Interviewer: The target is the arsenical resistance operon trans-acting repressor ArsD, from Lactobacillales.

Target sequence: MINIIYYIKENDLPVFRSNEFEAFKVIHDKEYQKNYKLLKEIEFETIVQYVSEDNKNIKNKNVKVLLECNLDLLPIVTINEKIVCKKRILSLEELSELLDIGFSIQEDNL

Starting nanobody, numbered sequentially along the chain: QVQLVESGGGLVQAEGSLRLSCLVSGDTDSLLIMGWYRQAPGKQREFVARIIFDDGTKYADSVRGRFTISKDNSKKTLYLQMGSLQPEDTAVYYCRLLDGGTYWGQGTQVTVSS

This is the structural model for those sequences.
Amino acid sequence: MINIIYYIKENDLPVFRSNEFEAFKVIHDKEYQKNYKLLKEIEFETIVQYVSEDNKNIKNKNVKVLLECNLDLLPIVTINEKIVCKKRILSLEELSELLDIGFSIQEDNL
Amino acid sequence: QVQLVESGGGLVQAEGSLRLSCLVSGDTDSLLIMGWYRQAPGKQREFVARIIFDDGTKYADSVRGRFTISKDNSKKTLYLQMGSLQPEDTAVYYCRLLDGGTYWGQGTQVTVSS
């Protein structure tokens, strides 16, 4: 089970216009995740958690500590509770290597 | 600015051992995806080993059982322990970091004599 959590500043979500965000939208699709499980026999899950000064209910201890003093570190991505990037989201190449598939090449040809 | 510096290459007899190191310097988010590649003269660069998460390892078939990849996050250093070296392992070995984009070291020469 691969658990990917995107922590995003609540007011910033719609600004991304990059290959990284397009790849995220593809892997966040439930039908895509269903097909991935059938093909790879390994399951992954994606979660978006919105964060603001008024809403810091974060269960991940390391993320909580980082954000206590600095929301400018958002976005933060964790994989299986480990922080893997700060102030950015995962790139297309990082997702491709993590998930061990070429689905991103197929997506780019849509 | 991220830089990768390999060390530990050299000349070794067949069946010998070497340990390569790759020091990561500069402003990085994480050392999530790192690996070793090699390029023999007149050949394309080829995959050797990769580590994801600190312990998710993958090896090229030609080195499985002989090479061990490892990482020390506190030292920002990637390692390749190479054992049972053969002349076919002669190449320039490159460290790779994937952190948003791909970063390469300048390489370290490994020469295995018979």

Designer: However plausible they seem, the structures and binding effects here are computed, not measured.

Interviewer: The first step is S30P/L98I/D99S. Is that a gain, a loss or neutral for binding?

Designer: Neutral, as predicted, so the start remains the running best. Binder Pro30 loses serine's hydrogen bond to the backbone of target Val84, but binder Leu31 forms one instead. Binder Ile98 keeps leucine's contacts. Binder Ser99 gives up a salt bridge to target Arg88 while removing a negative charge near target Glu94. These trades may roughly cancel, though two polar links to target Glu93 also go.

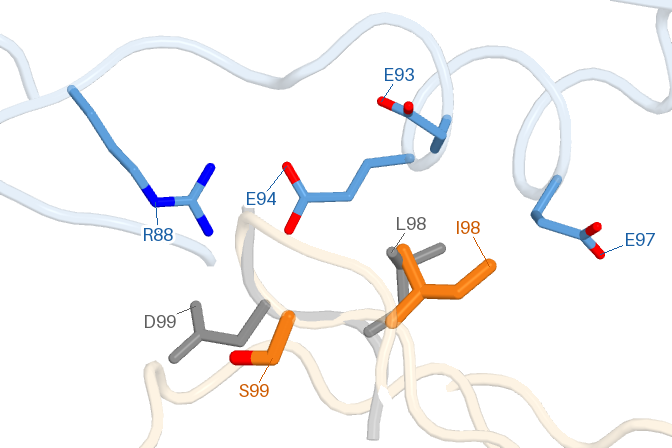
L98I/D99S, with old side chains in gray, new ones in orange, and target Arg88, Glu93, Glu94 and Glu97 in blue. Throughout, dashed lines are the polar contacts of just the one model drawn; the description keeps to bonds found in a majority of the models.

Interviewer: By your best estimate, does D29N/I33L/D99E strengthen, weaken or preserve binding?

Designer: Weakens it, by this prediction. Binder residues 29 and 99 both lose their salt bridges to target Arg88. Binder Leu33 only grazes target Glu97, where isoleucine rested against Glu94 and Glu97. The pose also shifts, and no single substitution can be blamed.

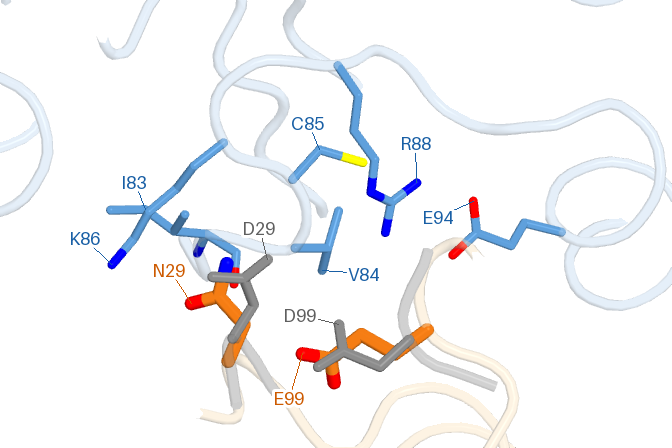
D29N/D99E near target Lys86, Arg88 and Glu94, with the old binder laid onto the new pose.

Interviewer: Would I33N/F53W/D99E lose grip on the target?

Designer: Yes, its modelled grip loosens. Binder Asn33 hydrogen-bonds to target Glu97 but leaves Glu94, and binder Glu99 fails to keep the bridge to target Arg88. Binder Trp53 adds target Asn80 to the contacts with Ile79 and Leu98, apparently without making up for the rest.

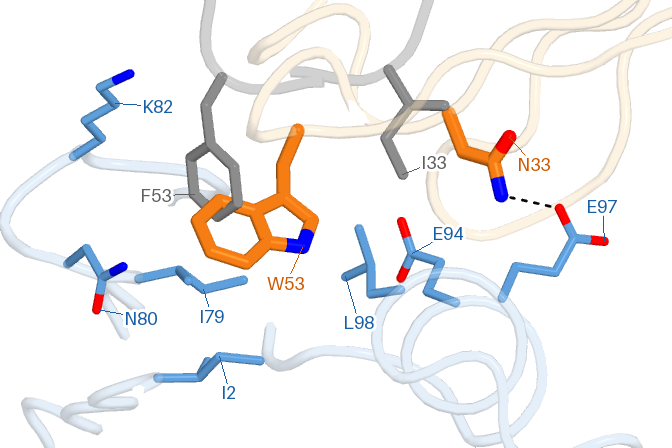
I33N/F53W with target Ile79, Asn80, Glu94, Glu97 and Leu98.

Interviewer: How would you label D29F: gain, loss or neutral?

Designer: A predicted loss. Binder Asp29 touches target Cys85 and pairs with Arg88. Phenylalanine lies against target Cys85 and Lys86 but cannot form a salt bridge. A bulky ring seems a poor exchange beside these positive charges.

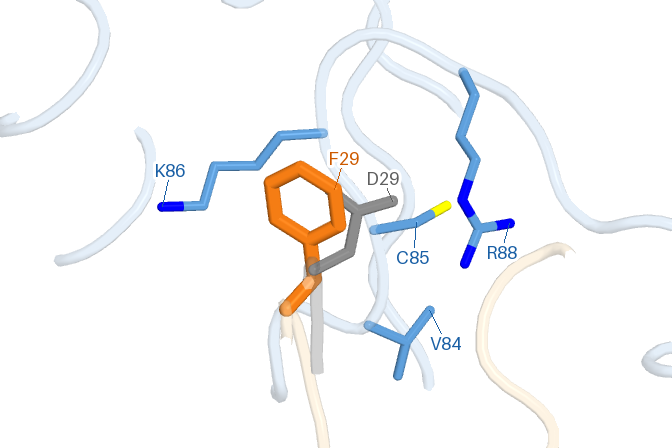
D29F beside target Cys85, Lys86 and Arg88.

Interviewer: Does G100S strengthen, weaken or preserve binding?

Designer: Weakens it, in the model. Binder Ser100 keeps glycine's backbone hydrogen bonds to target Ser91 and Glu94 and adds contact with Arg88, while binder Asp29 leaves target Cys85. The contacts don't clearly explain this; perhaps the loop needs glycine's small size or backbone freedom.

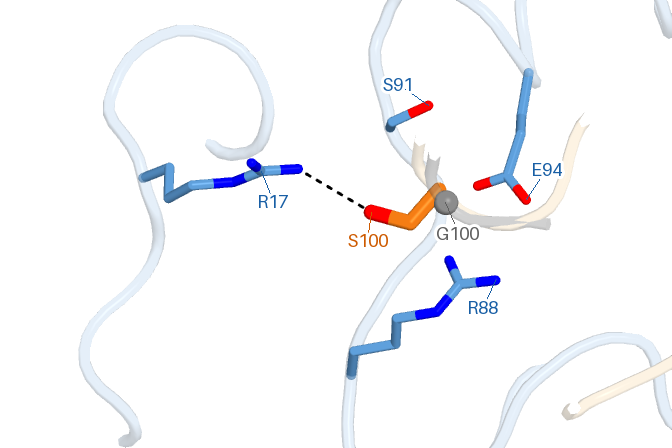
G100S with target Arg88, Ser91 and Glu94.

Interviewer: If D29V/L98I/G100P were made, would it lose grip?

Designer: Yes, its predicted grip loosens greatly. No reliable pose emerges, so new contacts can't be read. Binder Val29 cannot form the bridge to target Arg88, and binder Pro100 puts a rigid ring, lacking an amide hydrogen, where the backbone bonded to target Ser91 and Glu94. Either could contribute.

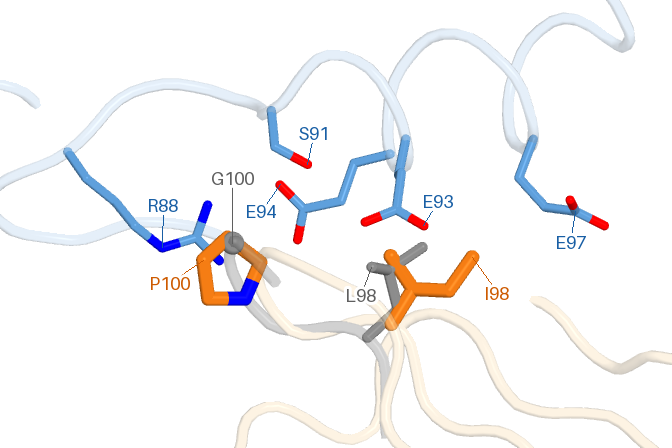
L98I/G100P with target Ser91, Glu93, Glu94 and Glu97.

Interviewer: Is T102Y a gain, a loss or neutral?

Designer: Neutral, by the computation, and the start is still the running best. Binder Tyr102 leans on target Glu93 where threonine made a hydrogen bond, and binder Arg96 loses its bridge to that glutamate. The new packing may offset the lost polar contacts.

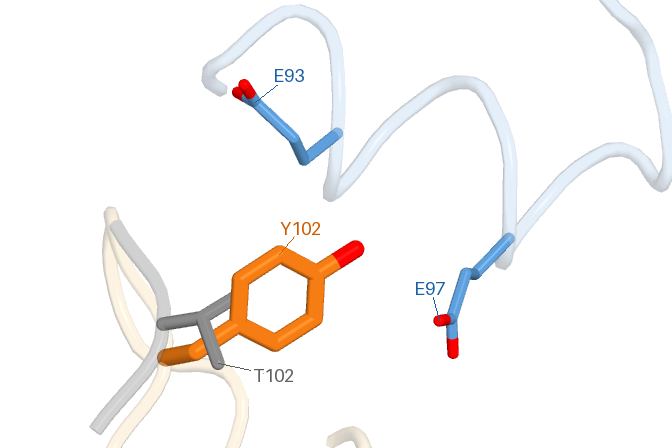
T102Y beside target Glu93 and Glu97.

Interviewer: What is your estimate for G56R: stronger, weaker or unchanged?

Designer: Stronger, as modelled, and it becomes the running best. Binder Gly56, in CDR2, has no steady contact, whereas arginine reaches the backbone of target Leu98 and hydrogen-bonds to it. Binder Leu32 also meets target Glu94. These additions seem to outweigh CDR3's lost contacts with target Ser91 and Glu97.

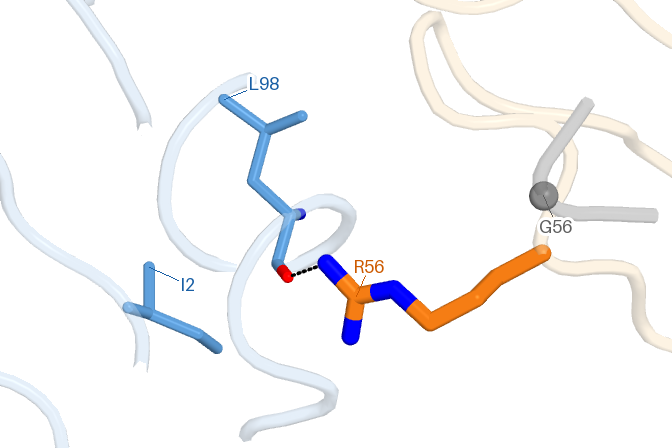
G56R with target Ile2 and Leu98.

Interviewer: Would adding T28V/I52V/F53V loosen the grip?

Designer: No, the predicted grip tightens, and all three join the running best. Binder residue 28 makes no steady contact either way, and Val52 still meets target Leu98. Binder Val53 keeps target Ile79 and Val84, dropping phenylalanine's contacts with Lys82 and Leu98. Meanwhile binder Leu32 reaches target Leu90, and binder Arg56 reaches target Ile2. Smaller side chains may let the loops settle closer, but no substitution is isolated.

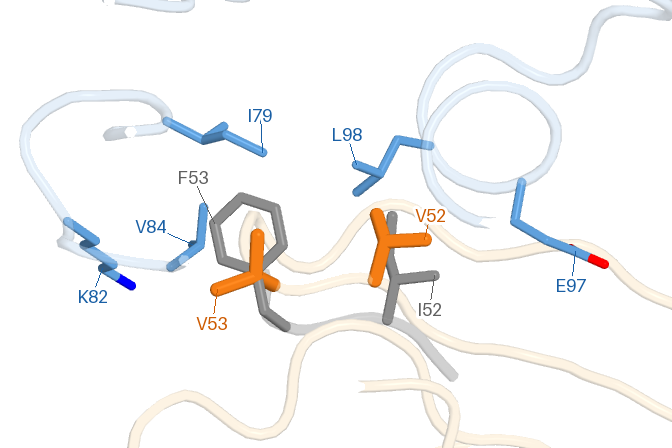
I52V/F53V against target Ile79, Lys82, Val84 and Leu98.

Interviewer: Gain, loss or neutral for I33N alone?

Designer: A computed loss. Binder Ile33 rests on target Glu94, Glu97 and Leu98, while asparagine offers only a hydrogen bond to Glu97. Neighbouring binder Leu32 also loses target Leu90, Glu94 and Leu98. Nonpolar packing along this helix appears worth more than the gains, which include a bridge from binder Asp29 to target Arg88.

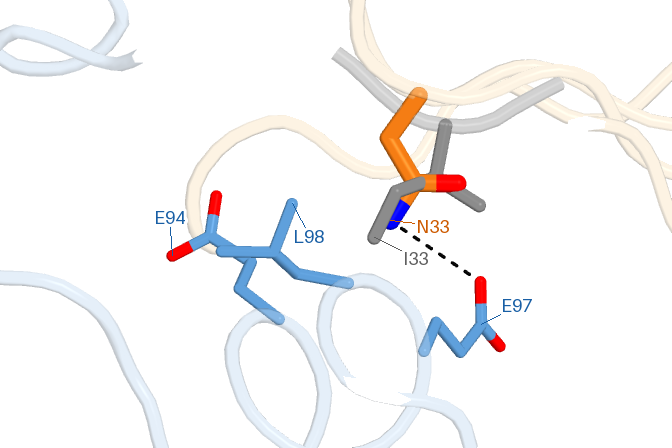
I33N beside target Glu94, Glu97 and Leu98.

Interviewer: Would you expect R96G to strengthen, weaken or preserve binding?

Designer: I expect it to weaken binding sharply. In the running best, binder Arg96 forms salt bridges with target Glu93 and Glu97, and glycine reaches neither. A positive charge facing this acidic helix looks central to the interface.

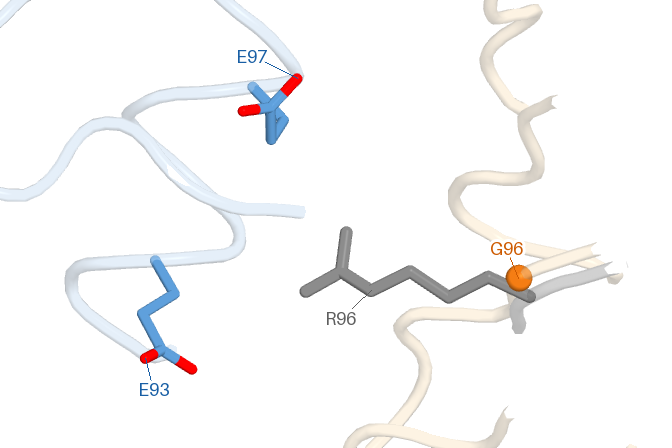
R96G opposite target Glu93 and Glu97.

Interviewer: Would the D29S variant lose grip?

Designer: No, its modelled grip stays about the same, and the running best keeps aspartate. By now binder Asp29 pairs with target Lys86 rather than Arg88. Serine makes no lasting contact, which suggests that this particular bridge adds little.

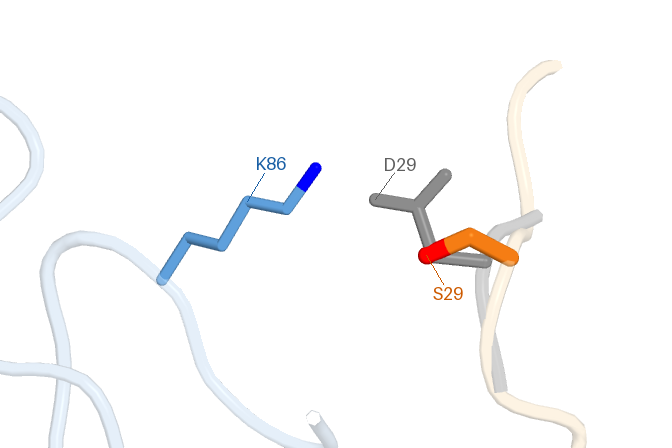
D29S near target Lys86.

Interviewer: Which label fits R56S: gain, loss or neutral?

Designer: A large predicted loss. Binder Arg56 lies against target Ile2 and bonds to the backbone of target Leu98. Serine does neither, and binder Leu32 slips off target Leu90. Like the original glycine, serine is probably too short to span the gap.

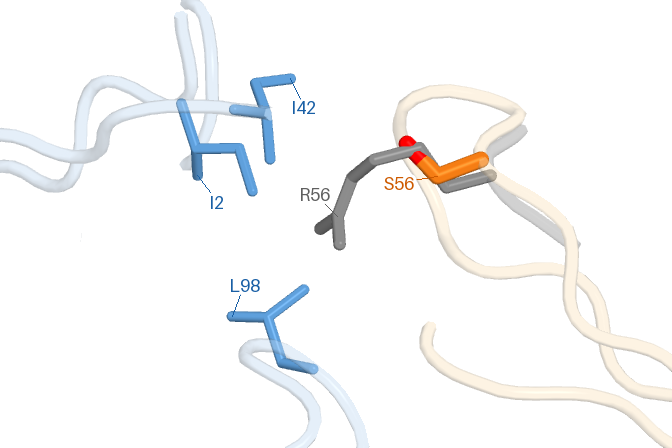
R56S with target Ile2, Ile42 and Leu98.

Interviewer: Does S30E/R56Y/K58N strengthen, weaken or preserve binding?

Designer: Weakens it greatly, by this prediction, with no trustworthy pose. It replaces binder Ser30, which touches target Val84, the Arg56 anchor, and binder Lys58, which pairs with target Asp100. Removing positive charges and adding a negative one plausibly suits this acidic region badly, but the effects can't be separated.

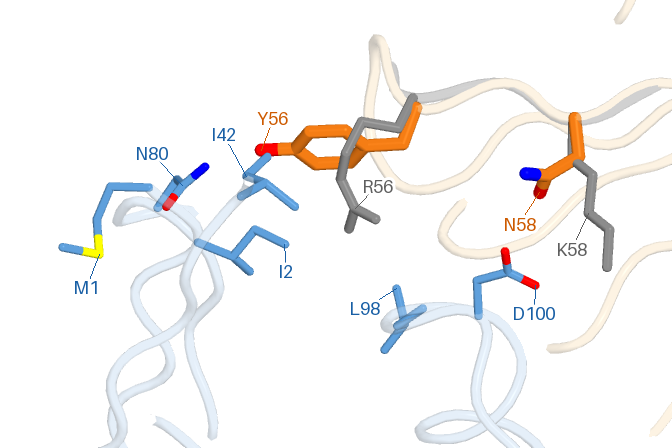
R56Y/K58N laid onto the earlier design's pose, near target Ile2, Leu98 and Asp100.

Interviewer: If K58L/R96E/T102Q were made, would its grip loosen?

Designer: Yes, severely, in the model. Binder Leu58 cannot pair with target Asp100, and binder Glu96 loses the bridges to target Glu93 and Glu97, which would tend to repel it. Binder residue 102 loses only a glancing contact. Given R96G, losing that arginine could be explanation enough.

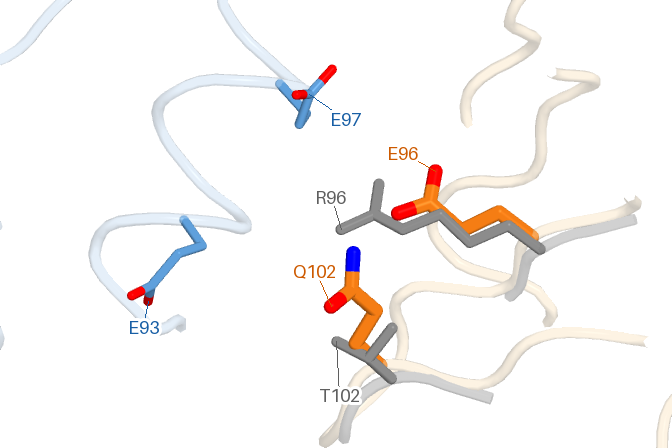
R96E/T102Q with target Glu93 and Glu97.

Interviewer: Would you call S30F a gain, a loss or neutral?

Designer: A loss, as computed. Binder Ser30 touches target Val84, and phenylalanine spreads across Ile83, Val84, Cys85 and Lys86. But binder Leu32 loses target Leu90, and binder Val53 loses target Ile79. The ring may win its own contacts by displacing more useful ones.

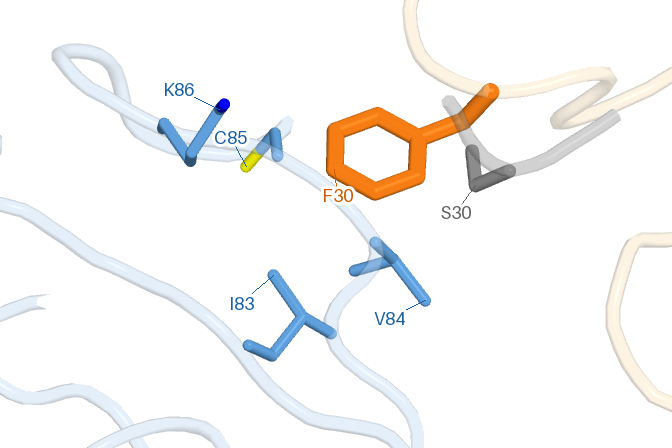
S30F along target Ile83, Val84, Cys85 and Lys86.

Interviewer: And your estimate for I33V/D54S/L98I: stronger, weaker or unchanged?

Designer: Much weaker, by prediction. Binder Val33 keeps target Glu97 but loses Glu94 and Leu98. Binder Ser54 loses faint contacts with target Ile2 and Asn80, while binder Ile98 keeps target Glu93 and Glu94 and adds Glu97. Reduced packing at binder position 33 would echo I33N, though the other substitutions may share the blame.

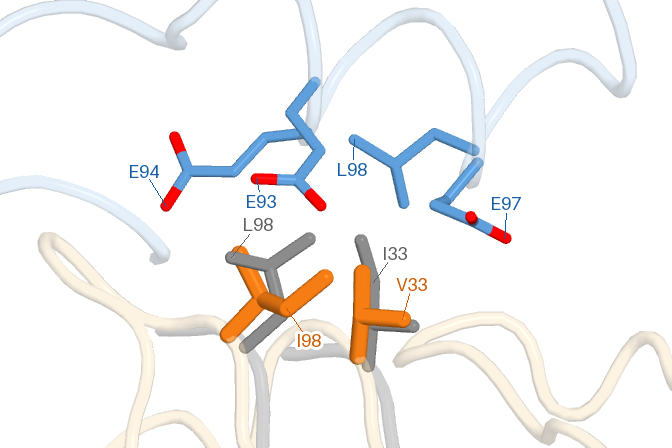
I33V/L98I against target Glu93, Glu94, Glu97 and Leu98.

Interviewer: Would D99Q lose grip on the target?

Designer: No, its predicted grip tightens, making it the running best. Binder Asp99 pairs with target Arg88 but sits near the like charge of Glu94. Glutamine gives up the bridge and hydrogen-bonds to the backbone of target Val84. Binder Asp27 gains a bridge to target Lys86, while binder Arg50 loses one to target Glu97. Being uncharged and long enough may both matter, since serine and glutamate, tried only in combinations, made no such bond.

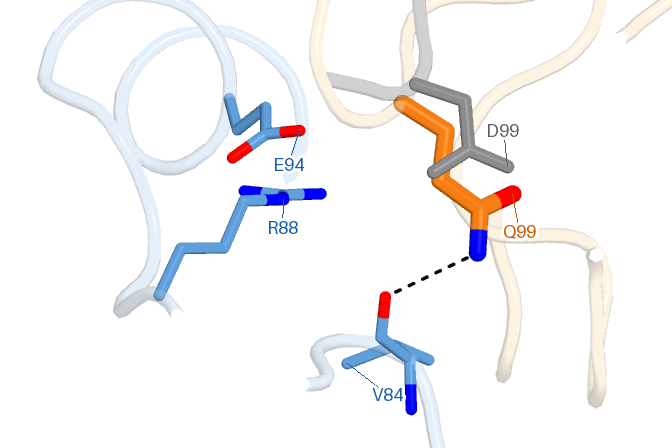
D99Q with target Val84, Arg88 and Glu94.

Interviewer: Which design is best overall?

Designer: This one, carrying T28V/I52V/F53V/G56R/D99Q. It is predicted to bind far better than the start, with a confidently modelled interface.

Final sequence: QVQLVESGGGLVQAEGSLRLSCLVSGDVDSLLIMGWYRQAPGKQREFVARIVVDDRTKYADSVRGRFTISKDNSKKTLYLQMGSLQPEDTAVYYCRLLQGGTYWGQGTQVTVSS

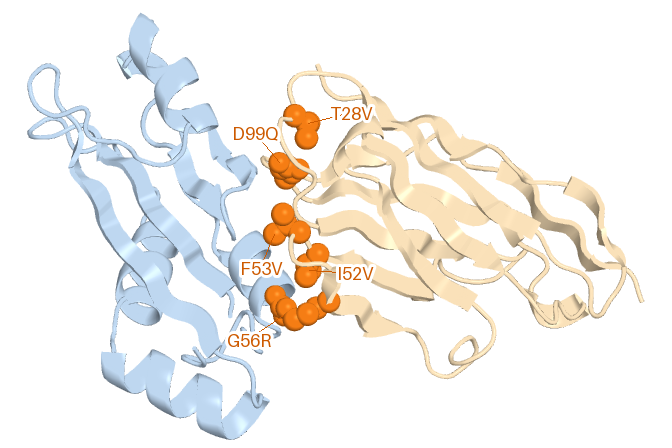
The whole final complex, with the target pale blue, the binder pale orange and side chains that differ from the start as orange spheres.

Interviewer: What does this target want from a binder?

Designer: The predictions favor long, positive side chains at two binder positions above all: Arg96 facing target Glu93 and Glu97, and Arg56 reaching target Ile2, Ile42 and the Leu98 backbone. Binder Lys58 pairs with target Asp100, though its contribution is never isolated.

They also favor aliphatic packing, with binder Leu32, Ile33 and Leu98 along the target helix around Glu94, and the compact Val52 and Val53 against the patch formed by target Ile79, Val84 and Leu98. In binder CDR3, they prefer uncharged glutamine to aspartate at 99, and glycine at 100. Binder position 29 tolerates serine, and 102 tolerates tyrosine in the starting design.

They argue against removing either arginine, making binder residue 33 shorter or polar, and placing phenylalanine at 29 or 30. An added contact is worth judging by what it costs the neighbouring residues.